Interviewer: What chemical problem does this site on the transcriptional repressor NrdR pose?

Designer: It mixes hydrophobic helix surfaces with lysines, arginines and exposed backbone. A binder has to cover the greasy parts while finding partners for the polar groups it shields from water.

Interviewer: The target sequence is: MRCPACHHNGTRVLDSRPAHEGRSIRRRRECESCNHRFTTFEMIEEVPLIVVKKDGTRQEFSSDKILRGLIRACEKRPVPLETLEGIVNEVERELRGQGKNEVDSKEIGELVMERLANVDDVAYVRFASVYRQFKDINVFIQELKELMERDDR

The starting minibinder is: GMAEELYEQTLEFIKFIMLYLSKFGDKAMWDDDMAEIDEKNLEKGMKILDKLLAIGRELKKMIRDGDDDEKKLEKIEKELEEIGEEMEELFSQ

What kind of evidence do we have?

Designer: All the structures and binding outcomes here are computational predictions, and none comes from an assay. In each round, a script makes one or more changes to the running best.

Interviewer: The first round is D31Q, in the loop after the binder's second helix. What happens?

Designer: Computed binding goes down. D31 forms a salt bridge with target K53, whereas the neutral glutamine finds no lasting partner. Losing that charge pair is the likely cost, and D31 stays.

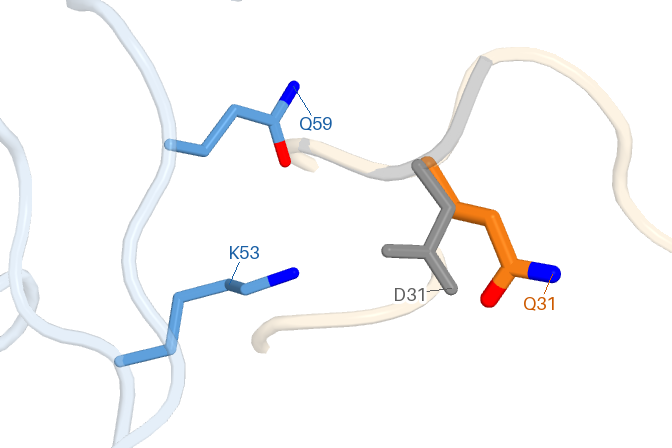
D31Q beside target K53 and Q59, with the old side chain gray, the new one orange and target residues blue. The close-ups each come from a single predicted structure, whose polar contacts are dashed; some don't hold up in repeat predictions, and the text doesn't count them.

Interviewer: And D26S, in the second helix?

Designer: It underperforms in silico and is dropped. D26 rests against target K53 and hydrogen bonds to target S105 and the K54 backbone. The shorter serine only grazes K53, and new packing elsewhere apparently fails to replace those bonds.

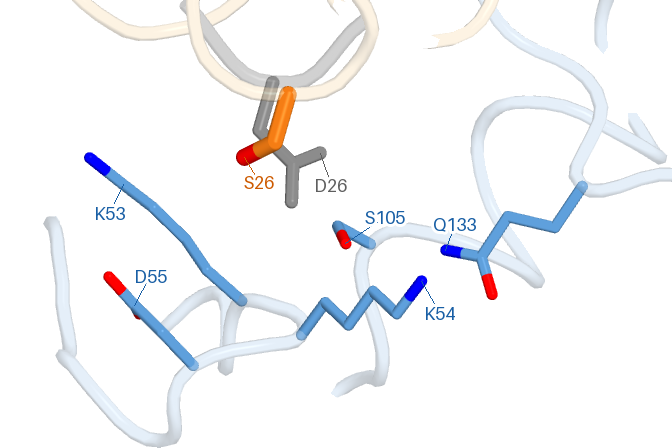
D26S with target K53, K54 and S105.

Interviewer: What about I14L/D31L/L49E, spanning the first helix, loop and third helix?

Designer: The set is predicted to be tolerated, with no clear gain, so the starting design remains the running best. L14 loosens the contact with target L144, and L31 gives up the salt bridge, but E49 meets target V125 and hydrogen bonds to S129. Those gains may offset the losses, though the effects cannot be separated.

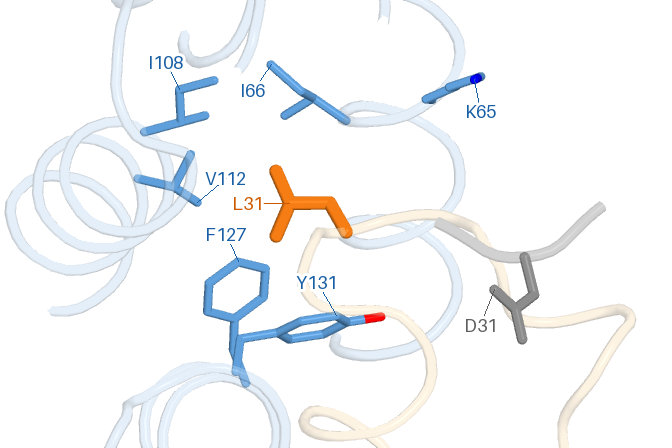
D31L near target K65, I66 and Y131, with the old binder laid onto the new pose.

Interviewer: How does K15N/R57Q, in the first and third helices, fare?

Designer: It is predicted to be damaging and is not kept. N15 still touches target I137 but lacks lysine's hydrogen bond to N138, while Q57 settles against target M148. Shorter reach at position 15 is one plausible cause.

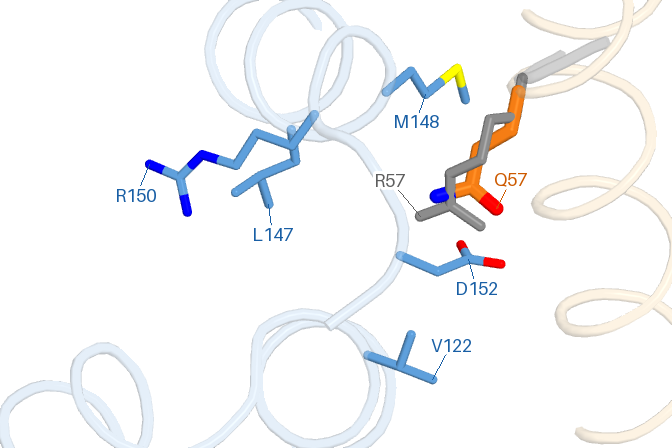
R57Q with target V122, L147 and M148.

Interviewer: What does M18I do in the first helix?

Designer: Computed binding goes up, making this the running best. Isoleucine keeps methionine's contacts with target S129, F134 and F140 and adds I137. A branched, less flexible hydrophobic side chain may fit this patch more snugly, although packing also shifts elsewhere.

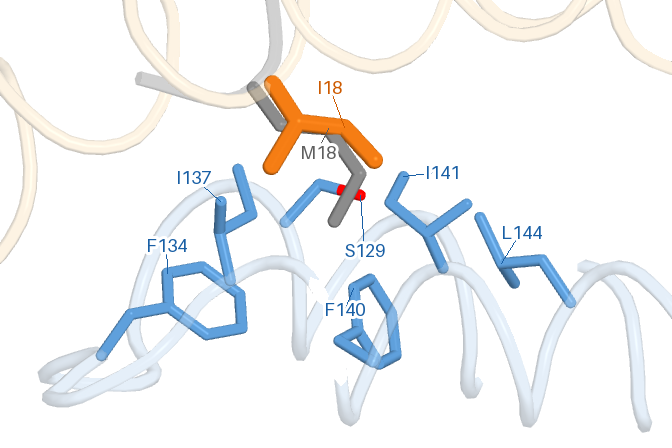
M18I among target S129, F134, I137 and F140.

Interviewer: And G25A, in the loop between the first two helices?

Designer: It underperforms in silico by a wide margin, so glycine stays. Alanine touches target Y131, but the backbone hydrogen bond to target V130 disappears, as does the one between binder S22 and target S129. Glycine probably allows a backbone shape or close approach that even a methyl group disturbs.

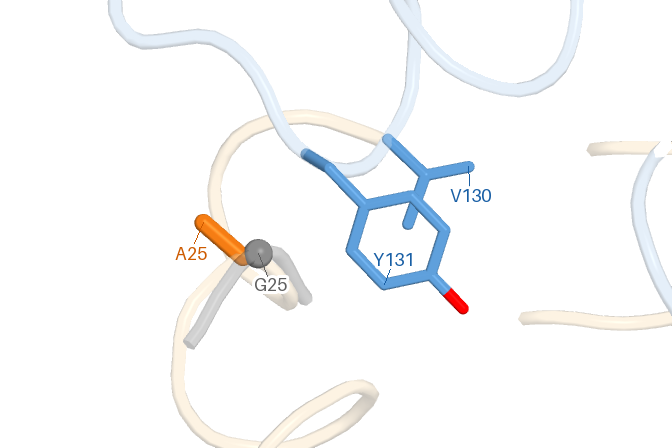
G25A beside target V130 and Y131.

Interviewer: Next is M29Q/D32E/L49I, in the second helix, the following loop and the third helix.

Designer: Computed binding drops sharply, and the set is discarded. M29 lies against target F127 and Y131, whereas polar Q29 leaves those rings for K53. E32 keeps its charge yet loses the salt bridge to target K65, and I49 gains contact with target V125. Binder D26 also loses contacts, so the damage may involve this whole short segment.

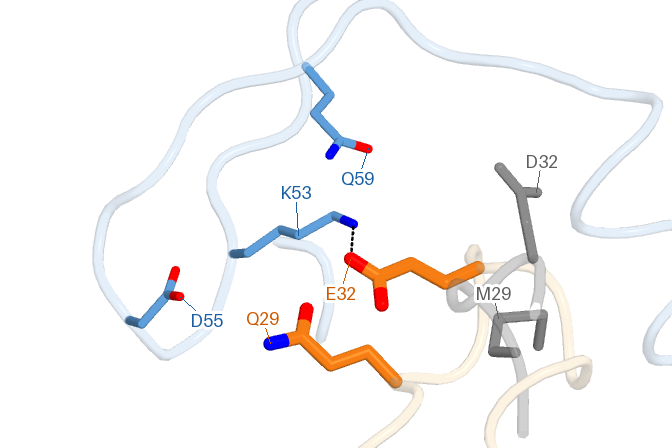
M29Q/D32E near target K53, D55 and Q59, with the old binder laid onto the new pose.

Interviewer: What comes of G56K/R57F, in the third helix?

Designer: The pair is predicted to be advantageous and joins the running best. G56 hardly reaches the target, while lysine lies along target L144 and M148. F57 gives up arginine's packing against target M148 and only brushes D152. Lysine's long hydrocarbon stem may fill a gap, but neither change is tested alone.

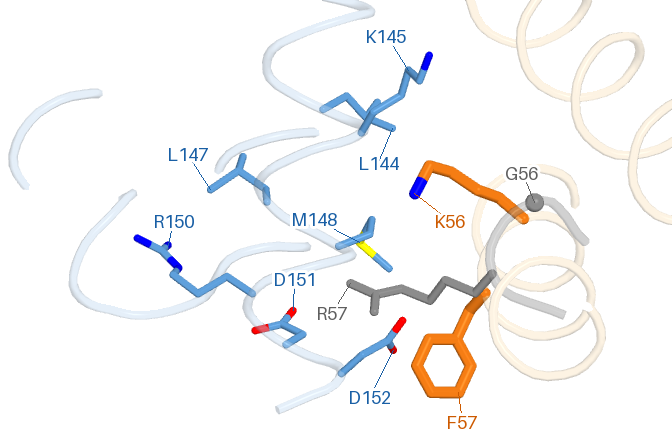
G56K/R57F with target L144, M148 and D152.

Interviewer: And Y7F/I14L/S22N, all in the first helix?

Designer: This outperforms the running best in silico, and all three carry forward. N22 retains serine's contacts and adds hydrogen bonds to the backbone of target S129, V130 and R132, a job that suits an amide, which can both donate and accept. F7 packs against target K145, binder E8 gains a salt bridge to that lysine, and L14 remains in light contact. Binder G25 loses its bond to target V130, so that bond alone seems unlikely to explain the G25A result. No single change can claim the gain.

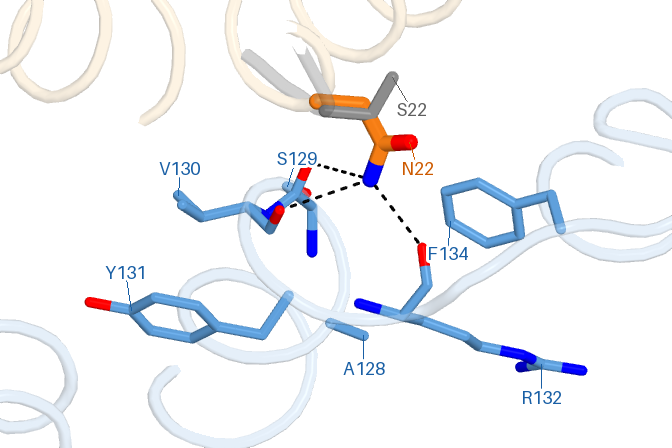
S22N with target S129, V130, R132 and F134.

Interviewer: How about I18K/R64W, in the first and third helices?

Designer: It is predicted to be severely damaging and is rejected. K18 keeps isoleucine's packing partners and adds hydrogen bonds to the target backbone, but binder N22 loses its bonds to target S129. W64 loses arginine's contact with target M148. Placing a charge among hydrophobic residues may cost more than the new bonds repay.

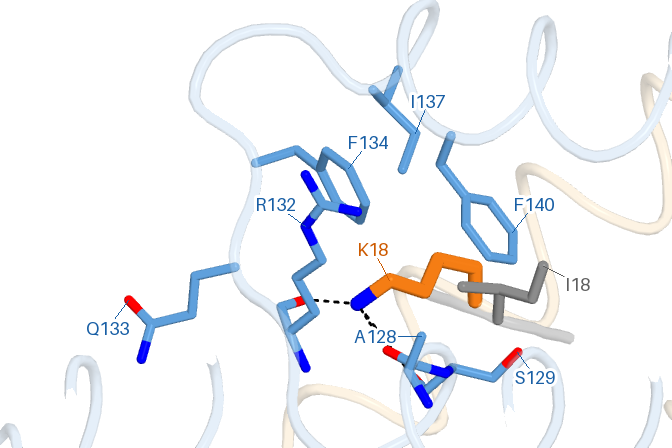
I18K among target A128, S129, R132 and F134.

Interviewer: What follows from A28V/F57R, in the second and third helices?

Designer: Computed binding falls, so neither is kept. V28 touches target Y131 just as alanine does. In the current running best, F57 has settled against target V122, L147, M148 and E149, whereas arginine merely skims D152. That lost packing could explain the decline, though valine may contribute.

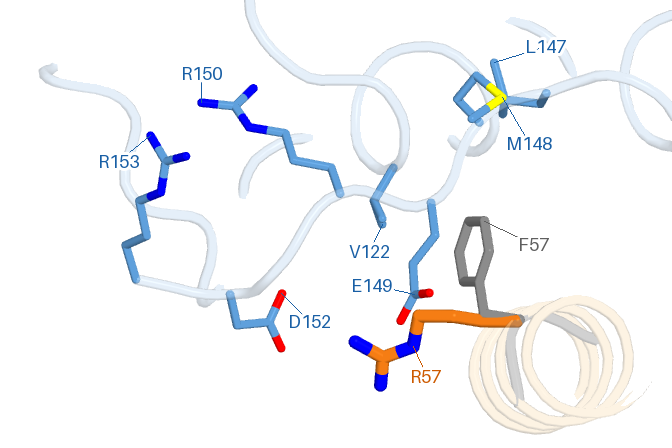
F57R with target V122, L147, M148, E149 and D152.

Interviewer: And I18F/K60R, in the first and third helices?

Designer: The pair underperforms in silico and is set aside. F18 reaches target V125, I141 and L144 but loses F134. R60 trades a salt bridge with target E146 for one with E149 and approaches the like-charged K145. Either the ring's bulk or that repulsion could be responsible.

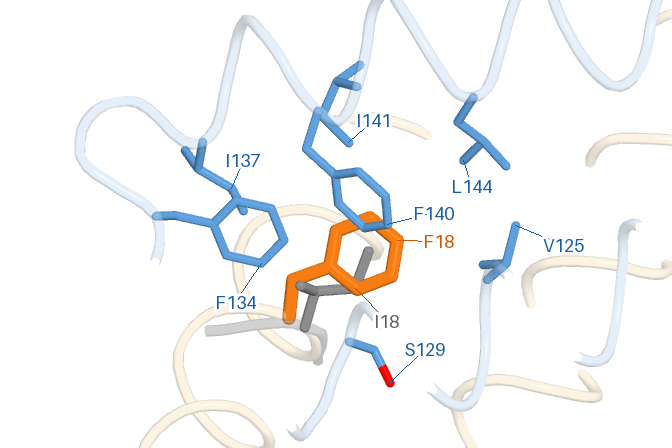
I18F among target V125, F134, F140 and L144.

Interviewer: What about I18K/L19Y/E43D, in those same helices?

Designer: Computed binding goes down steeply, and the running best stands. Y19 keeps leucine's contact with target I137, and neither acid at position 43 has a steady target partner. K18 again sits in the hydrophobic patch, and binder N22 again loses its bonds to target S129. The repetition points toward lysine without isolating it.

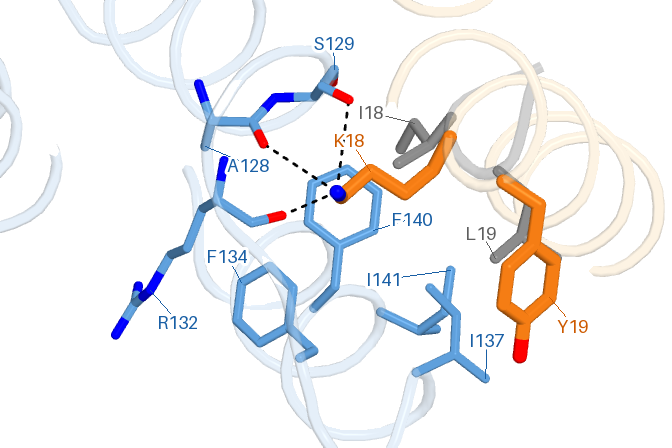
I18K/L19Y with target S129, F134, I137 and F140.

Interviewer: How does K15D/L21F/K56R, also in the first and third helices, turn out?

Designer: It underperforms badly in silico and is dropped. In the running best, K15 hydrogen bonds to target N138, L21 touches target S129, and K56 bonds to the backbone of target L144 and L147. The variant cannot be placed reliably on the target, so its contacts offer no explanation.

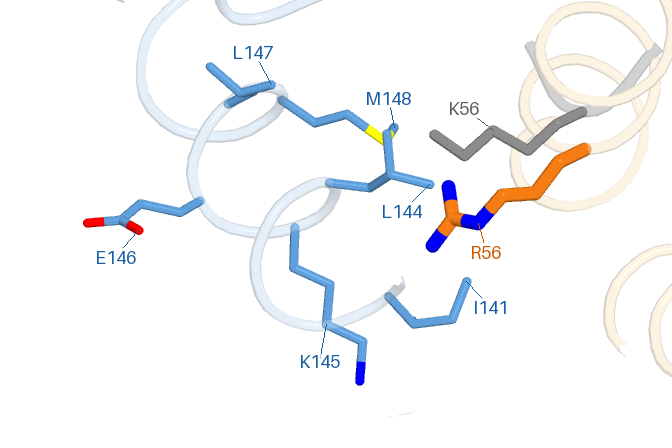
K56R with target L144, K145 and L147.

Interviewer: And E8Q/L49K, again in those helices?

Designer: The pair is predicted to be highly damaging and is not retained. E8Q removes the charge that pairs with target K145, and L49K puts a positive charge where leucine lies against target R126. Both could hurt, but the modelled arrangement is too uncertain to show new contacts.

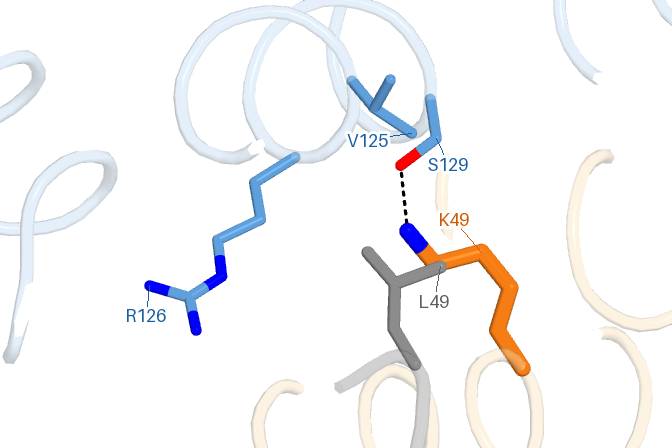
L49K with target V125, R126 and S129.

Interviewer: What does A28E/W30Y do in the second helix?

Designer: Computed binding declines, so both are left out. E28 keeps the contact with target Y131 and adds a salt bridge to R72. Y30 gains a hydrogen bond to the target S105 backbone but loses tryptophan's packing against K65, I66 and I108. The smaller ring may fill that space less well.

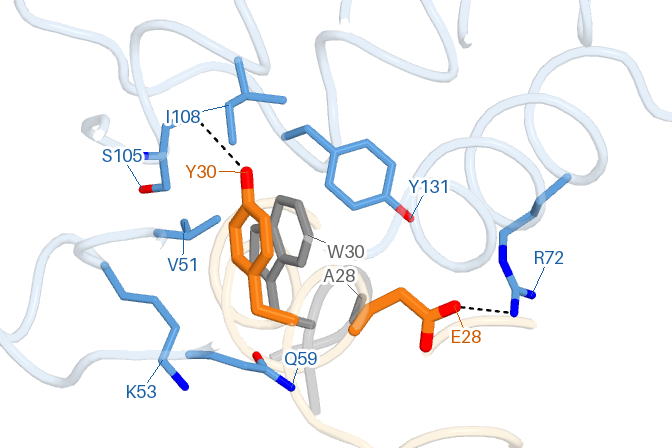
A28E/W30Y with target V51, R72, S105, I108 and Y131.

Interviewer: Which design is best overall?

Designer: The one carrying Y7F/I14L/M18I/S22N/G56K/R57F. It far outperforms the start in silico, and its interface is predicted with confidence. Its sequence is: GMAEELFEQTLEFLKFIILYLNKFGDKAMWDDDMAEIDEKNLEKGMKILDKLLAIKFELKKMIRDGDDDEKKLEKIEKELEEIGEEMEELFSQ

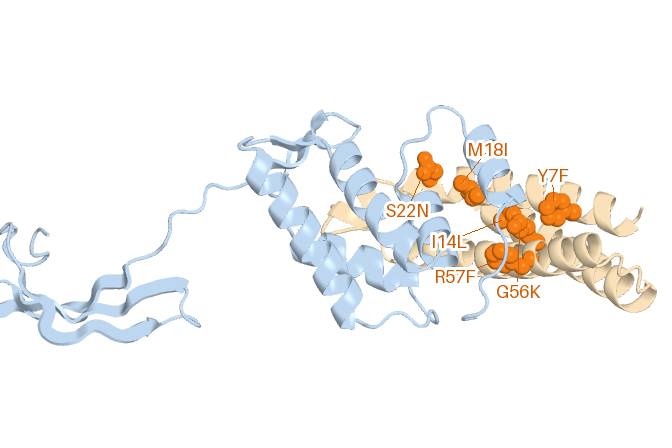
The final complex, with the target pale blue, the binder pale orange and side chains that differ from the start as orange spheres.

Interviewer: So what does this target want from a binder?

Designer: In the binder's first helix, the predictions favor a compact hydrophobic side chain, isoleucine, at 18 against target F134, I137 and F140. Further along, they favor glycine at 25 and aspartates at 26 and 31 near target K53, although losing D31 is tolerated in one combination. Those preferences rest on single changes.

Grouped changes give less certain support to an amide at 22 for the target backbone, F7 and E8 beside target K145, and a long hydrogen bond donor at 15. They also favor M29 against the target's aromatic rings, a large aromatic at 30, and D32 opposite target K65. In the third helix, K56 and F57 cover the target stretch from L144 to E149.

The predictions argue against adding a side chain at 25 or shortening the one at 26. More tentatively, they disfavor lysine at 18 or 49, a polar residue at 29 and a smaller ring at 30.